# An antibody Fv against a bacterial coiled coil domain-containing protein

The target is a bacterial coiled coil domain-containing protein: MSIKEKVKRQIDEMDDQIKVWEAKMDSAKAEAKAEYKEKLAVLKAKRNDVKARFEELADAAEDKWEESKDVFASASDSFKEGFNKLKSLFG

The starting Fv, numbered sequentially along each chain, is: VH: QVQLVQSGAEVKKPGASVKVSCKASGYTFTRYGISWVRQAPGQGLEWMGVIFGSFMTEYAQKLQGRVTMTTDTSTSTAYMELRSLRSDDTAVYYCARDDEKNRHVWGQGTTVTVSS VL: DIQMTQSPSSLSASVGDRVTITCRASEDRDEFLSWYQQKPGKAPKLLIYAADNLETGVPSRFSGSGSGTDFTLTISSLQPEDFATYYCQQGLFTLTFGQGTKLEIK

A model of the two together, with the target as the first chain:
């Protein structure tokens, strides 16, 4: 699997996880909704940043994708940080 | 329809590692997280950690540094590796998937025995 | 971390009895509570999710109630197949279990 294909898969996984987490939290008490929606918006923004970087390289050759490995690894870490902030609202 | 099928029983010595597999079927594998829960003989259920998709993990604080959870999306299989085994790691190890309503589907369990 | 405390730790009862098991969370969080049944050598089986929703295929003699920090599982008329250990579980992203309640035949 190419680096491009691996990154596309990670973006799709972020999309899927956001949908599941949003649905779980919408079942939570209404009093927490504004705060978790704020944290969720940050997570969505981090996912959008990864998507934007992916699209900048959409037609790039494999060597350009290889040069970008660390950028996408850093973006994945940023997404994980956003999840930890969201999770902290619930323990 | 949704199924989680785990690997067979393991017998290990202290200091070794064990890697338990959990093969999922009946759904889009990366859509839902896989939690790992263990149960020592005669004891209750203890959460070990969770992996979301192929890259996001959260581990129980007690196990941080000894556990690694991974997935192989091409085979729809989750893995839990526990290192530096001790006799008190003897347990049945379960994988579990939840959904949008926090409902869980469980694997059948994998017995790991650590004996000196 | 949230602590879940179940009461009682064990219970003896007869077929036909009404049984109540309680679960207390150390904190009130915006997380749903589930109830599981576990028989020896078997994986836990979901009974109740989101405090009071009966899982598909679970007999109607099982019911759940409660909110905040205090939750209850009730079996209205105990059947022979209900002798098992029961666990409450809380957490949206992680799983926190109570210590279990062993329900035995009297």
């Amino acid at each position: 699997m190419s680096i491009k294909e691996k990154v596309k898969r990670q973006i799709d996984e972020m999309d899927d996880q956001i949908k599941v987490w949003e649905a779980k939290m919408d079942s939570a008490k209404a009093e927490a909704k504004a705060e978790y929606k704020e944290k969720l918006a940050v997570l969505k923004a981090k996912r959008n940043d990864v998507k934007a970087r992916f699209e900048e390289l959409a037609d790039a050759a494999e060597d350009k994708w290889e040069e970008s490995k660390d950028v996408f690894a850093s973006a994945s870490d940023s997404f994980k940080e956003g999840f930890n902030k969201l999770k902290s609202l619930f323990g | 329809q949704v199924q989680l099928v785990q690997s067979g029983a393991e017998v290990k010595k202290p200091g070794a590692s064990v890697k338990v597999s959990c093969k999922a079927s009946g759904y889009t594998f990366t859509r839902y997280g896989i939690s790992w829960v263990r149960q020592a003989p005669g004891q209750g259920l203890e959460w070990m950690g969770v992996i979301f998709g192929s890259f996001m993990t959260e581990y129980a604080q007690k196990l941080q540094g000894r556990v690694t959870m991974t997935t192989d999306t091409s085979t729809s299989t989750a893995y839990m590796e526990l290192r530096s085994l001790r006799s008190d790691d003897t347990a049945v190890y379960y994988c579990a998937r939840d959904d949008e309503k926090n409902r869980h589907v469980w694997g059948q369990g994998t017995t790991v025995t650590v004996s000196s | 971390d949230i602590q879940m405390t179940q009461s009682p730790s064990s219970l003896s009862a007869s077929v036909g009895d009404r049984v109540t098991i309680t679960c207390r969370a150390s904190e009130d969080r915006d997380e749903f509570l589930s109830w599981y049944q576990q028989k020896p050598g078997k994986a836990p089986k979901l009974l109740i999710y989101a405090a009071d929703n009966l899982e598909t295929g679970v007999p109607s003699r099982f019911s759940g109630s409660g909110s905040g920090t205090d939750f209850t599982l009730t079996i209205s008329s105990l059947q022979p197949e209900d002798f098992a250990t029961y666990y409450c579980q809380q957490g949206l992203f992680t799983l926190t279990f109570g210590q279990g309640t062993k329900l035995e035949i009297k």

All structures and binding outcomes here are predicted by computation, not measured.

## The light-chain loops and heavy-chain CDR1

Versus the starting design, heavy-chain Gly53→Asn/light-chain Arg29→Phe is predicted to bind far worse. Gly53 originally grazes target Glu13 and Gln17, while Arg29 rests on target Phe90 and hydrogen-bonds to its backbone. The variant has no reliable pose, and neither substitution can be singled out.

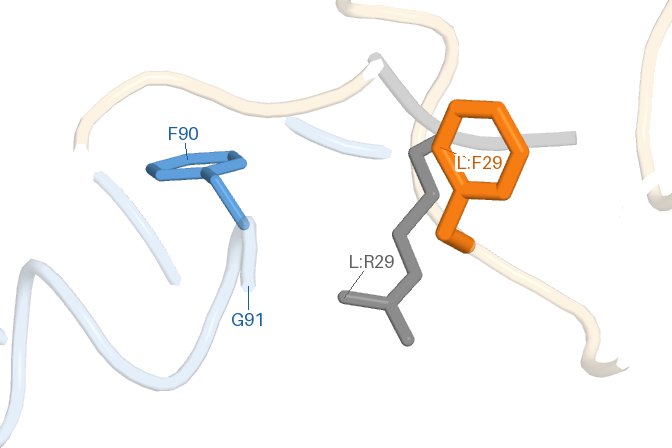
Light-chain Arg29→Phe near target Phe90 and Gly91, with the old side chain gray, the new one orange and the target's residues blue. These views use one predicted model apiece and draw its polar contacts as dashes; the text goes by what most predictions agree on, which may be fewer bonds.

Against the running best, still the starting design, light-chain Leu92→Gln is predicted to leave a much poorer binder. Leucine packs against target Lys24, Met25 and Phe90, and its backbone hydrogen-bonds to Lys24. Glutamine only brushes the target, suggesting that a polar amide suits this largely nonpolar patch badly.

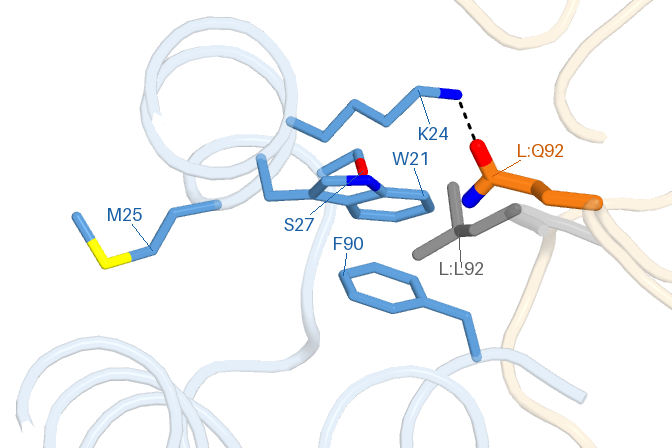
Light-chain Leu92→Gln beside target Trp21, Lys24, Met25 and Phe90.

Heavy-chain Thr30→Gly likely makes a tighter binder in this round, and the model becomes the running best. Threonine leans on target Glu13, whereas glycine makes no steady contact. Elsewhere, light-chain Gln90, Leu92 and Phe93 gain hydrogen bonds to the backbone of target Phe90 and Gly91, while light-chain Arg29 loses its own. Removing the side chain may let the whole Fv settle differently.

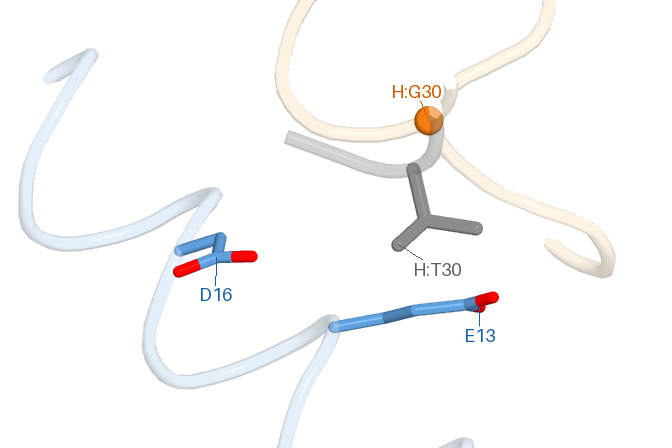
Heavy-chain Thr30→Gly near target Glu13 and Asp16.

If heavy-chain Arg31→Asn/Asp98→Glu is added, the binder is expected to bind better, and both substitutions are carried forward with Gly30. Salt bridges from Arg31 to target Asp16 and from Asp98 to target Lys24 disappear, and Asn31 lies against target Val20. Heavy-chain Phe52, Phe55 and Met56 gain packing on target Lys87, Phe79 and Gln17, respectively, though other packing is lost. Exposed salt bridges often contribute little, which may make the trade worthwhile, but neither substitution is isolated.

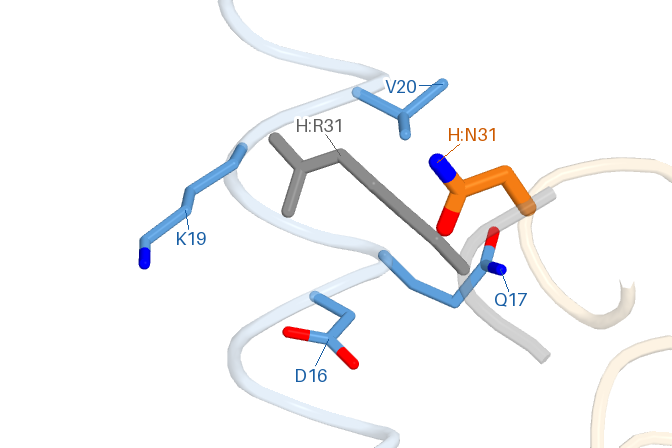
Heavy-chain Arg31→Asn among target Asp16, Gln17, Lys19 and Val20.

Light-chain Arg29→Tyr has essentially no effect on predicted binding and is not kept. Arginine now only skims the target's C-terminus. Tyrosine packs against target Phe90 and Gly91 and hydrogen-bonds to the backbone of Ser88, so extra contacts need not bring a gain.

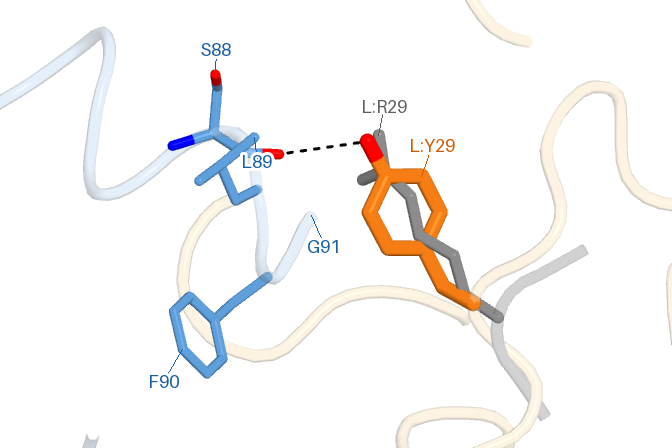
Light-chain Arg29→Tyr beside target Ser88, Leu89, Phe90 and Gly91.

With heavy-chain Gly30→Asp/light-chain Thr94→Ser, the modelled binder binds far more weakly than the running best. The pose shifts, breaking backbone hydrogen bonds that the running best makes from Gly30 to target Gln17 and from Thr94 to target Gly91. Aspartate may be unwelcome near acidic target Glu13 and Asp16, although the serine could also be responsible.

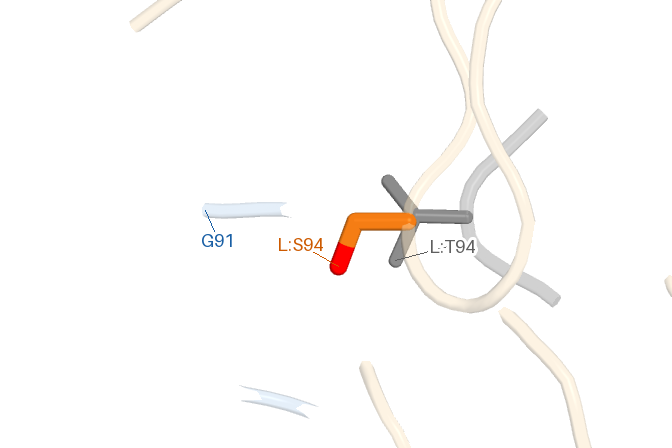
Light-chain Thr94→Ser near target Gly91, with the old binder laid onto the new pose.

## Heavy-chain CDR2 and the surrounding loops

Versus the running best, heavy-chain Phe55→Leu is predicted to bind far worse. The ring spans target Gln10, Met14, Ser76 and Phe79, linking two helical stretches. Of these, leucine keeps only Phe79, turning instead to target Glu13, Gln17 and Lys80, and neighbouring heavy-chain Met56 loses Gln17 and Phe79. The site appears to need a broad, flat ring as well as hydrophobicity.

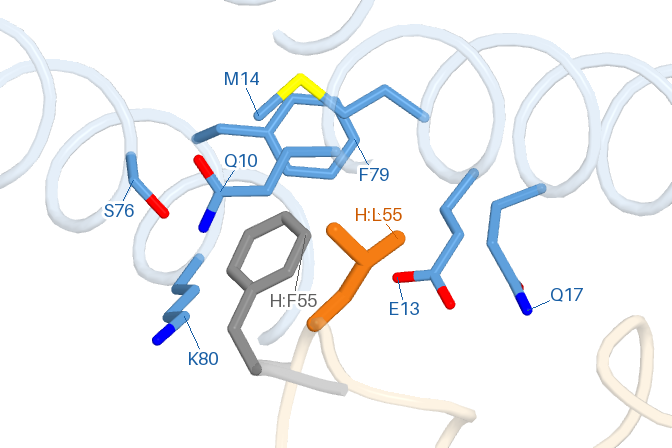
Heavy-chain Phe55→Leu among target Gln10, Glu13, Met14, Gln17, Ser76, Phe79 and Lys80.

Against the running best, heavy-chain Gly30→Phe/Thr57→Phe is predicted to leave binding about unchanged, and the pair is set aside. Both positions keep their backbone hydrogen bonds, to target Gln17 and Asn84 respectively, while the rings add packing on target Asp16 and Lys80. Position 30 can apparently accommodate bulk, so small size alone does not explain glycine's earlier gain.

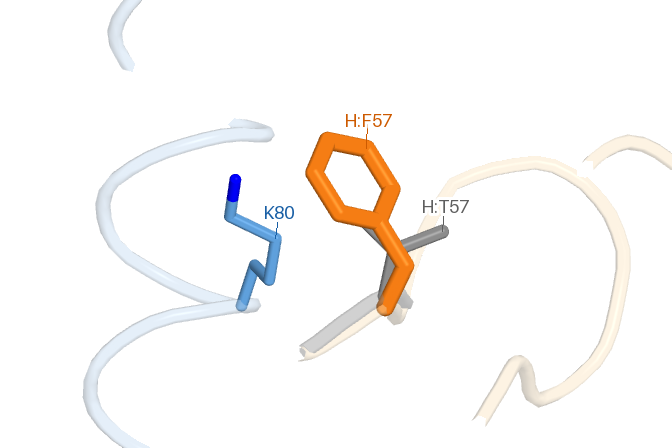
Heavy-chain Thr57→Phe beside target Lys80.

Heavy-chain Asn31→Phe/Gly53→Ala likely makes a far looser binder in the model. Phe31 trades target Val20 for Glu13, Asp16 and Gln17, and Ala53 loses glycine's faint touch on Glu13. The pose shifts, and heavy-chain Gly30 and Ser54 lose backbone hydrogen bonds to target Gln17 and Glu13. As in the first round, a side chain at 53 may disturb the loop, but it is again not tested alone.

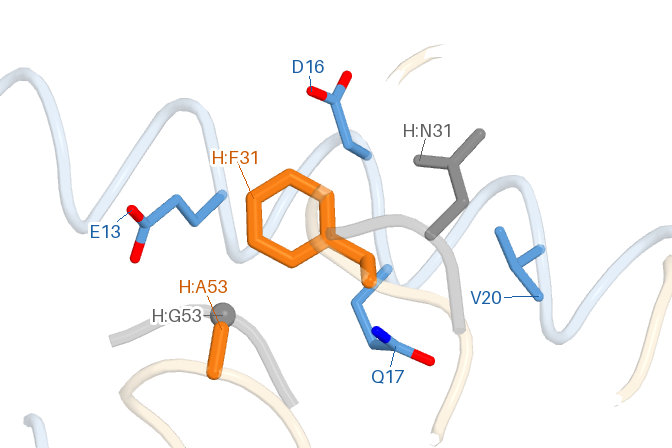
Heavy-chain Asn31→Phe/Gly53→Ala near target Glu13, Asp16, Gln17 and Val20.

If heavy-chain Glu58→Gln/light-chain Asp30→Tyr is made, the binder is expected to bind much worse. Neutral glutamine gives up the salt bridge to target Lys87, and tyrosine finds no lasting contact where aspartate grazed target Lys29. The pose moves. The lost charge pair is a plausible cause, though the tyrosine may contribute.

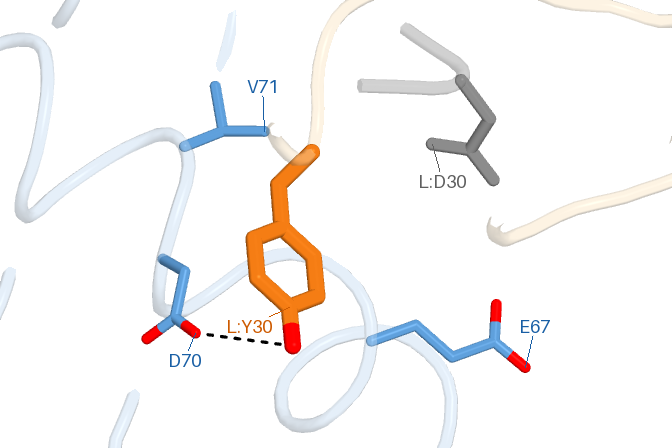
Light-chain Asp30→Tyr with target Glu67, Asp70 and Val71, the old binder laid onto the new pose.

Heavy-chain Met56→Tyr/light-chain Thr94→Ser greatly weakens predicted binding. Methionine fits among target Gln17, Phe79 and Phe83, whereas tyrosine lies along Phe83, Asn84 and Lys87 and hydrogen-bonds to Asn84. Heavy-chain Phe55 loses target Gln10 and Met14. Ser94 keeps the backbone bond to target Gly91, which hints that the rigid tyrosine is the disruption, although this serine has now appeared in two weakened designs.

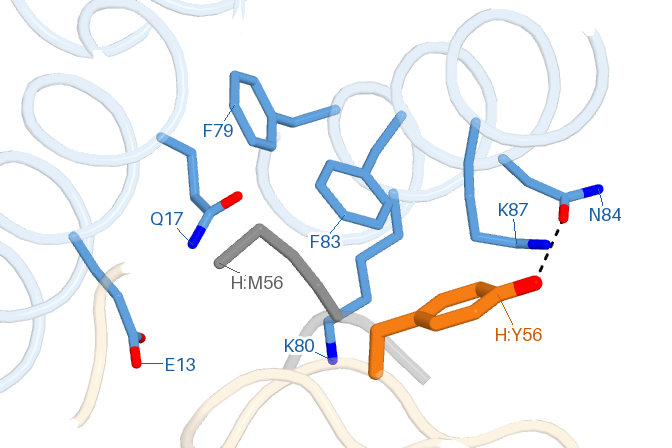
Heavy-chain Met56→Tyr among target Gln17, Phe79, Phe83, Asn84 and Lys87.

With heavy-chain Phe52→Glu, the binder is computed to bind far more weakly than the running best. Phenylalanine packs against target Gln17, Phe83 and Lys87, and with glutamate no convincing pose emerges. A carboxylate probably cannot replace a ring against Phe83, even with a lysine nearby.

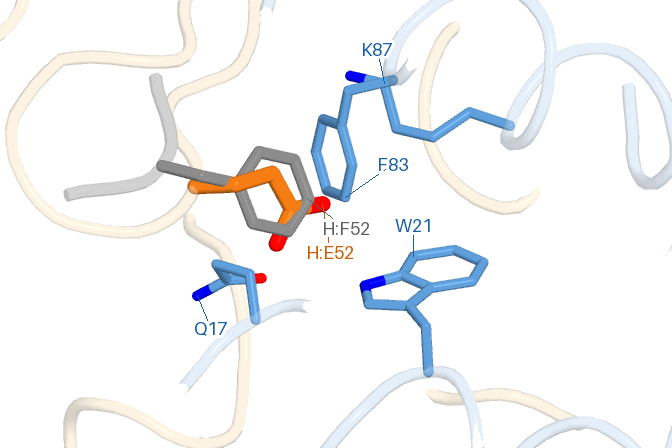
Heavy-chain Phe52→Glu among target Gln17, Trp21, Phe83 and Lys87.

Versus the running best, heavy-chain Met56→Tyr/light-chain Arg29→Phe is predicted to bind far worse. No dependable pose remains to show what replaces methionine's packing or arginine's slight contact with the target's C-terminus. Light-chain position 29 tolerates tyrosine's ring, so suspicion leans toward Tyr56, but Phe29 also featured in the first round and is not cleared.

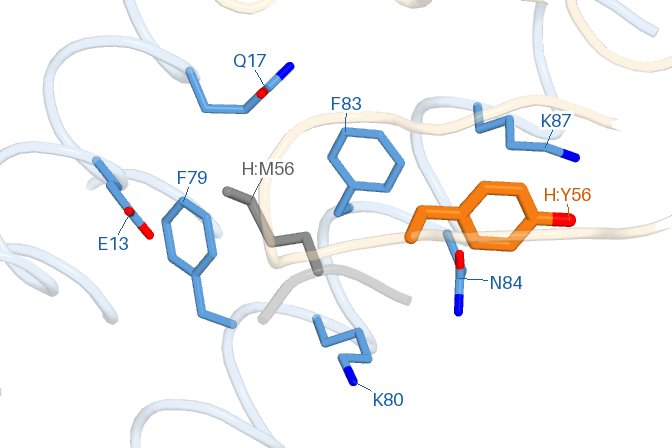
Heavy-chain Met56→Tyr near target Gln17, Phe79, Phe83 and Lys87.

Against the running best, heavy-chain Phe55→Ile/light-chain Glu31→Gly is predicted to leave a much poorer binder. Glycine drops only a marginal contact with target Lys29. Isoleucine, like leucine, keeps target Phe79 but misses Gln10, Met14 and Ser76. The pose shifts and heavy-chain Met56 again loses target Gln17 and Phe79, a resemblance that points to the missing ring.

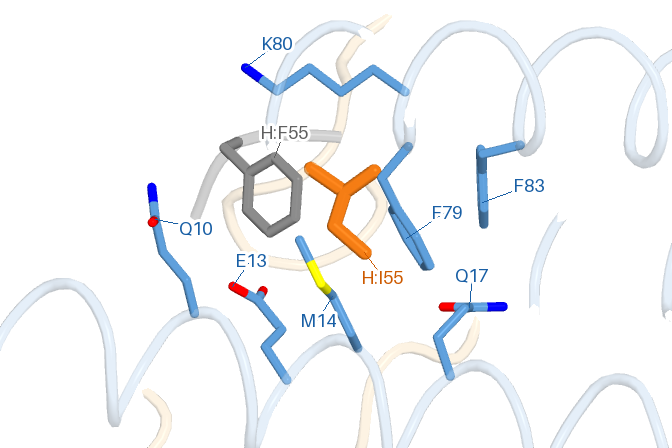
Heavy-chain Phe55→Ile among target Gln10, Glu13, Met14, Gln17, Phe79 and Phe83.

## Light-chain and heavy-chain contacts across the helices

Light-chain Asp30→Glu/Thr94→Pro likely makes a looser binder in the model. Where aspartate grazed target Lys29, the longer glutamate approaches the like charge of target Glu31. Proline, which has no amide hydrogen, loses the backbone bond to target Gly91, and light-chain Leu92 and Phe93 lose contacts with target Phe90. Repulsion and disrupted backbone pairing could both contribute.

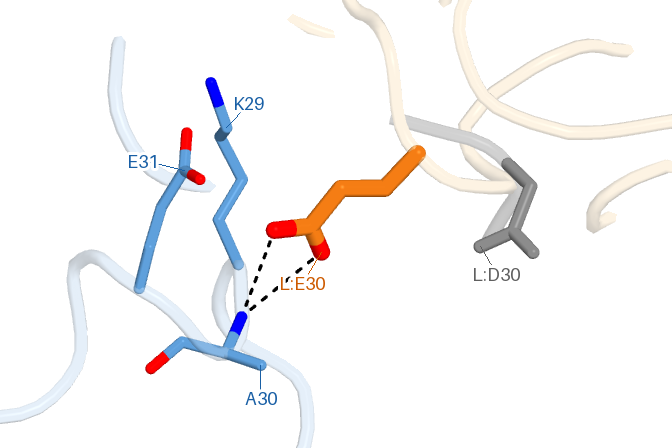
Light-chain Asp30→Glu near target Lys29, Ala30 and Glu31, with the old binder laid onto the new pose.

If heavy-chain Asn31→Trp/Phe55→Gln is made, the binder is expected to bind far worse. Tryptophan adds bulk where asparagine met target Val20, glutamine removes the ring from target Met14 and Phe79, and no reliable pose results. This fits the other replacements of Phe55, though the tryptophan may share the cause.

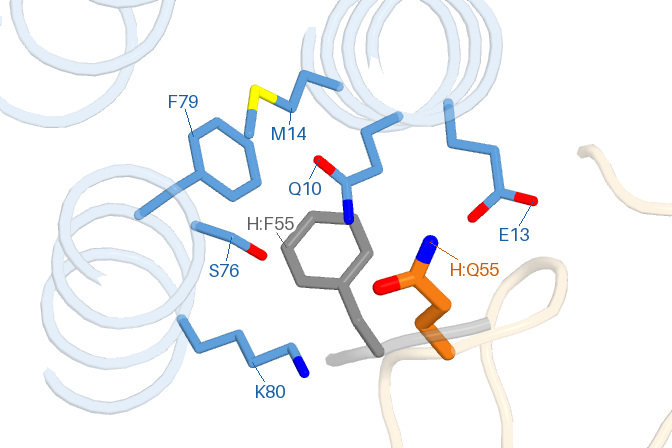
Heavy-chain Phe55→Gln among target Gln10, Glu13, Met14, Ser76, Phe79 and Lys80.

## The interface as a whole

The best design carries heavy-chain Thr30→Gly/Arg31→Asn/Asp98→Glu. It has a confidently modelled interface and is predicted to bind far better than the start.

Its sequence is: VH: QVQLVQSGAEVKKPGASVKVSCKASGYTFGNYGISWVRQAPGQGLEWMGVIFGSFMTEYAQKLQGRVTMTTDTSTSTAYMELRSLRSDDTAVYYCAREDEKNRHVWGQGTTVTVSS VL: DIQMTQSPSSLSASVGDRVTITCRASEDRDEFLSWYQQKPGKAPKLLIYAADNLETGVPSRFSGSGSGTDFTLTISSLQPEDFATYYCQQGLFTLTFGQGTKLEIK

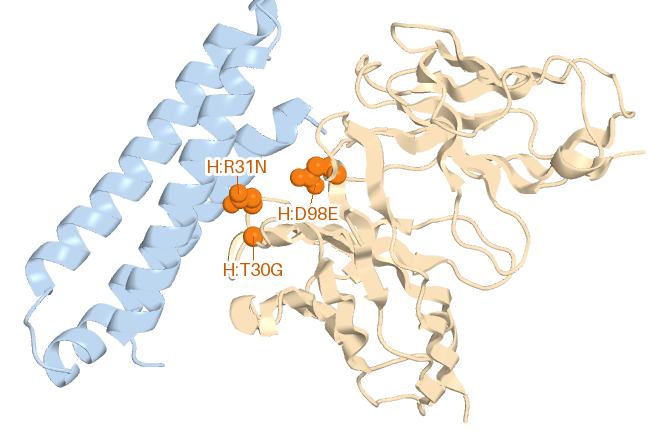
The whole final complex, with the target pale blue, the binder pale orange and side chains that differ from the start as orange spheres.

The predictions favor a hydrophobic heavy-chain CDR2 against target Met14, Gln17, Phe79 and Phe83, with phenylalanine at 52 and 55 and, less certainly, flexible methionine at 56 and glycine at 53. Around it, heavy-chain Ser54 hydrogen-bonds to target Glu13, an acid at 58 pairs with target Lys87, and Gly30 and Asn31 meet target Gln17 and Val20. In the light chain, they favor nonpolar Leu92 and aromatic Phe93 against target Phe90, with the backbone of residues 92 to 94 bonded to target Gly91.

They disfavor aliphatic or polar replacements for the heavy-chain CDR2 rings and glutamine at light-chain 92. Evidence from paired substitutions also cautions against large aromatics at heavy-chain 31 and 56, replacing light-chain Thr94, and bringing acids close to the target's own. Extra rings at the edge of the interface add contacts but no predicted affinity.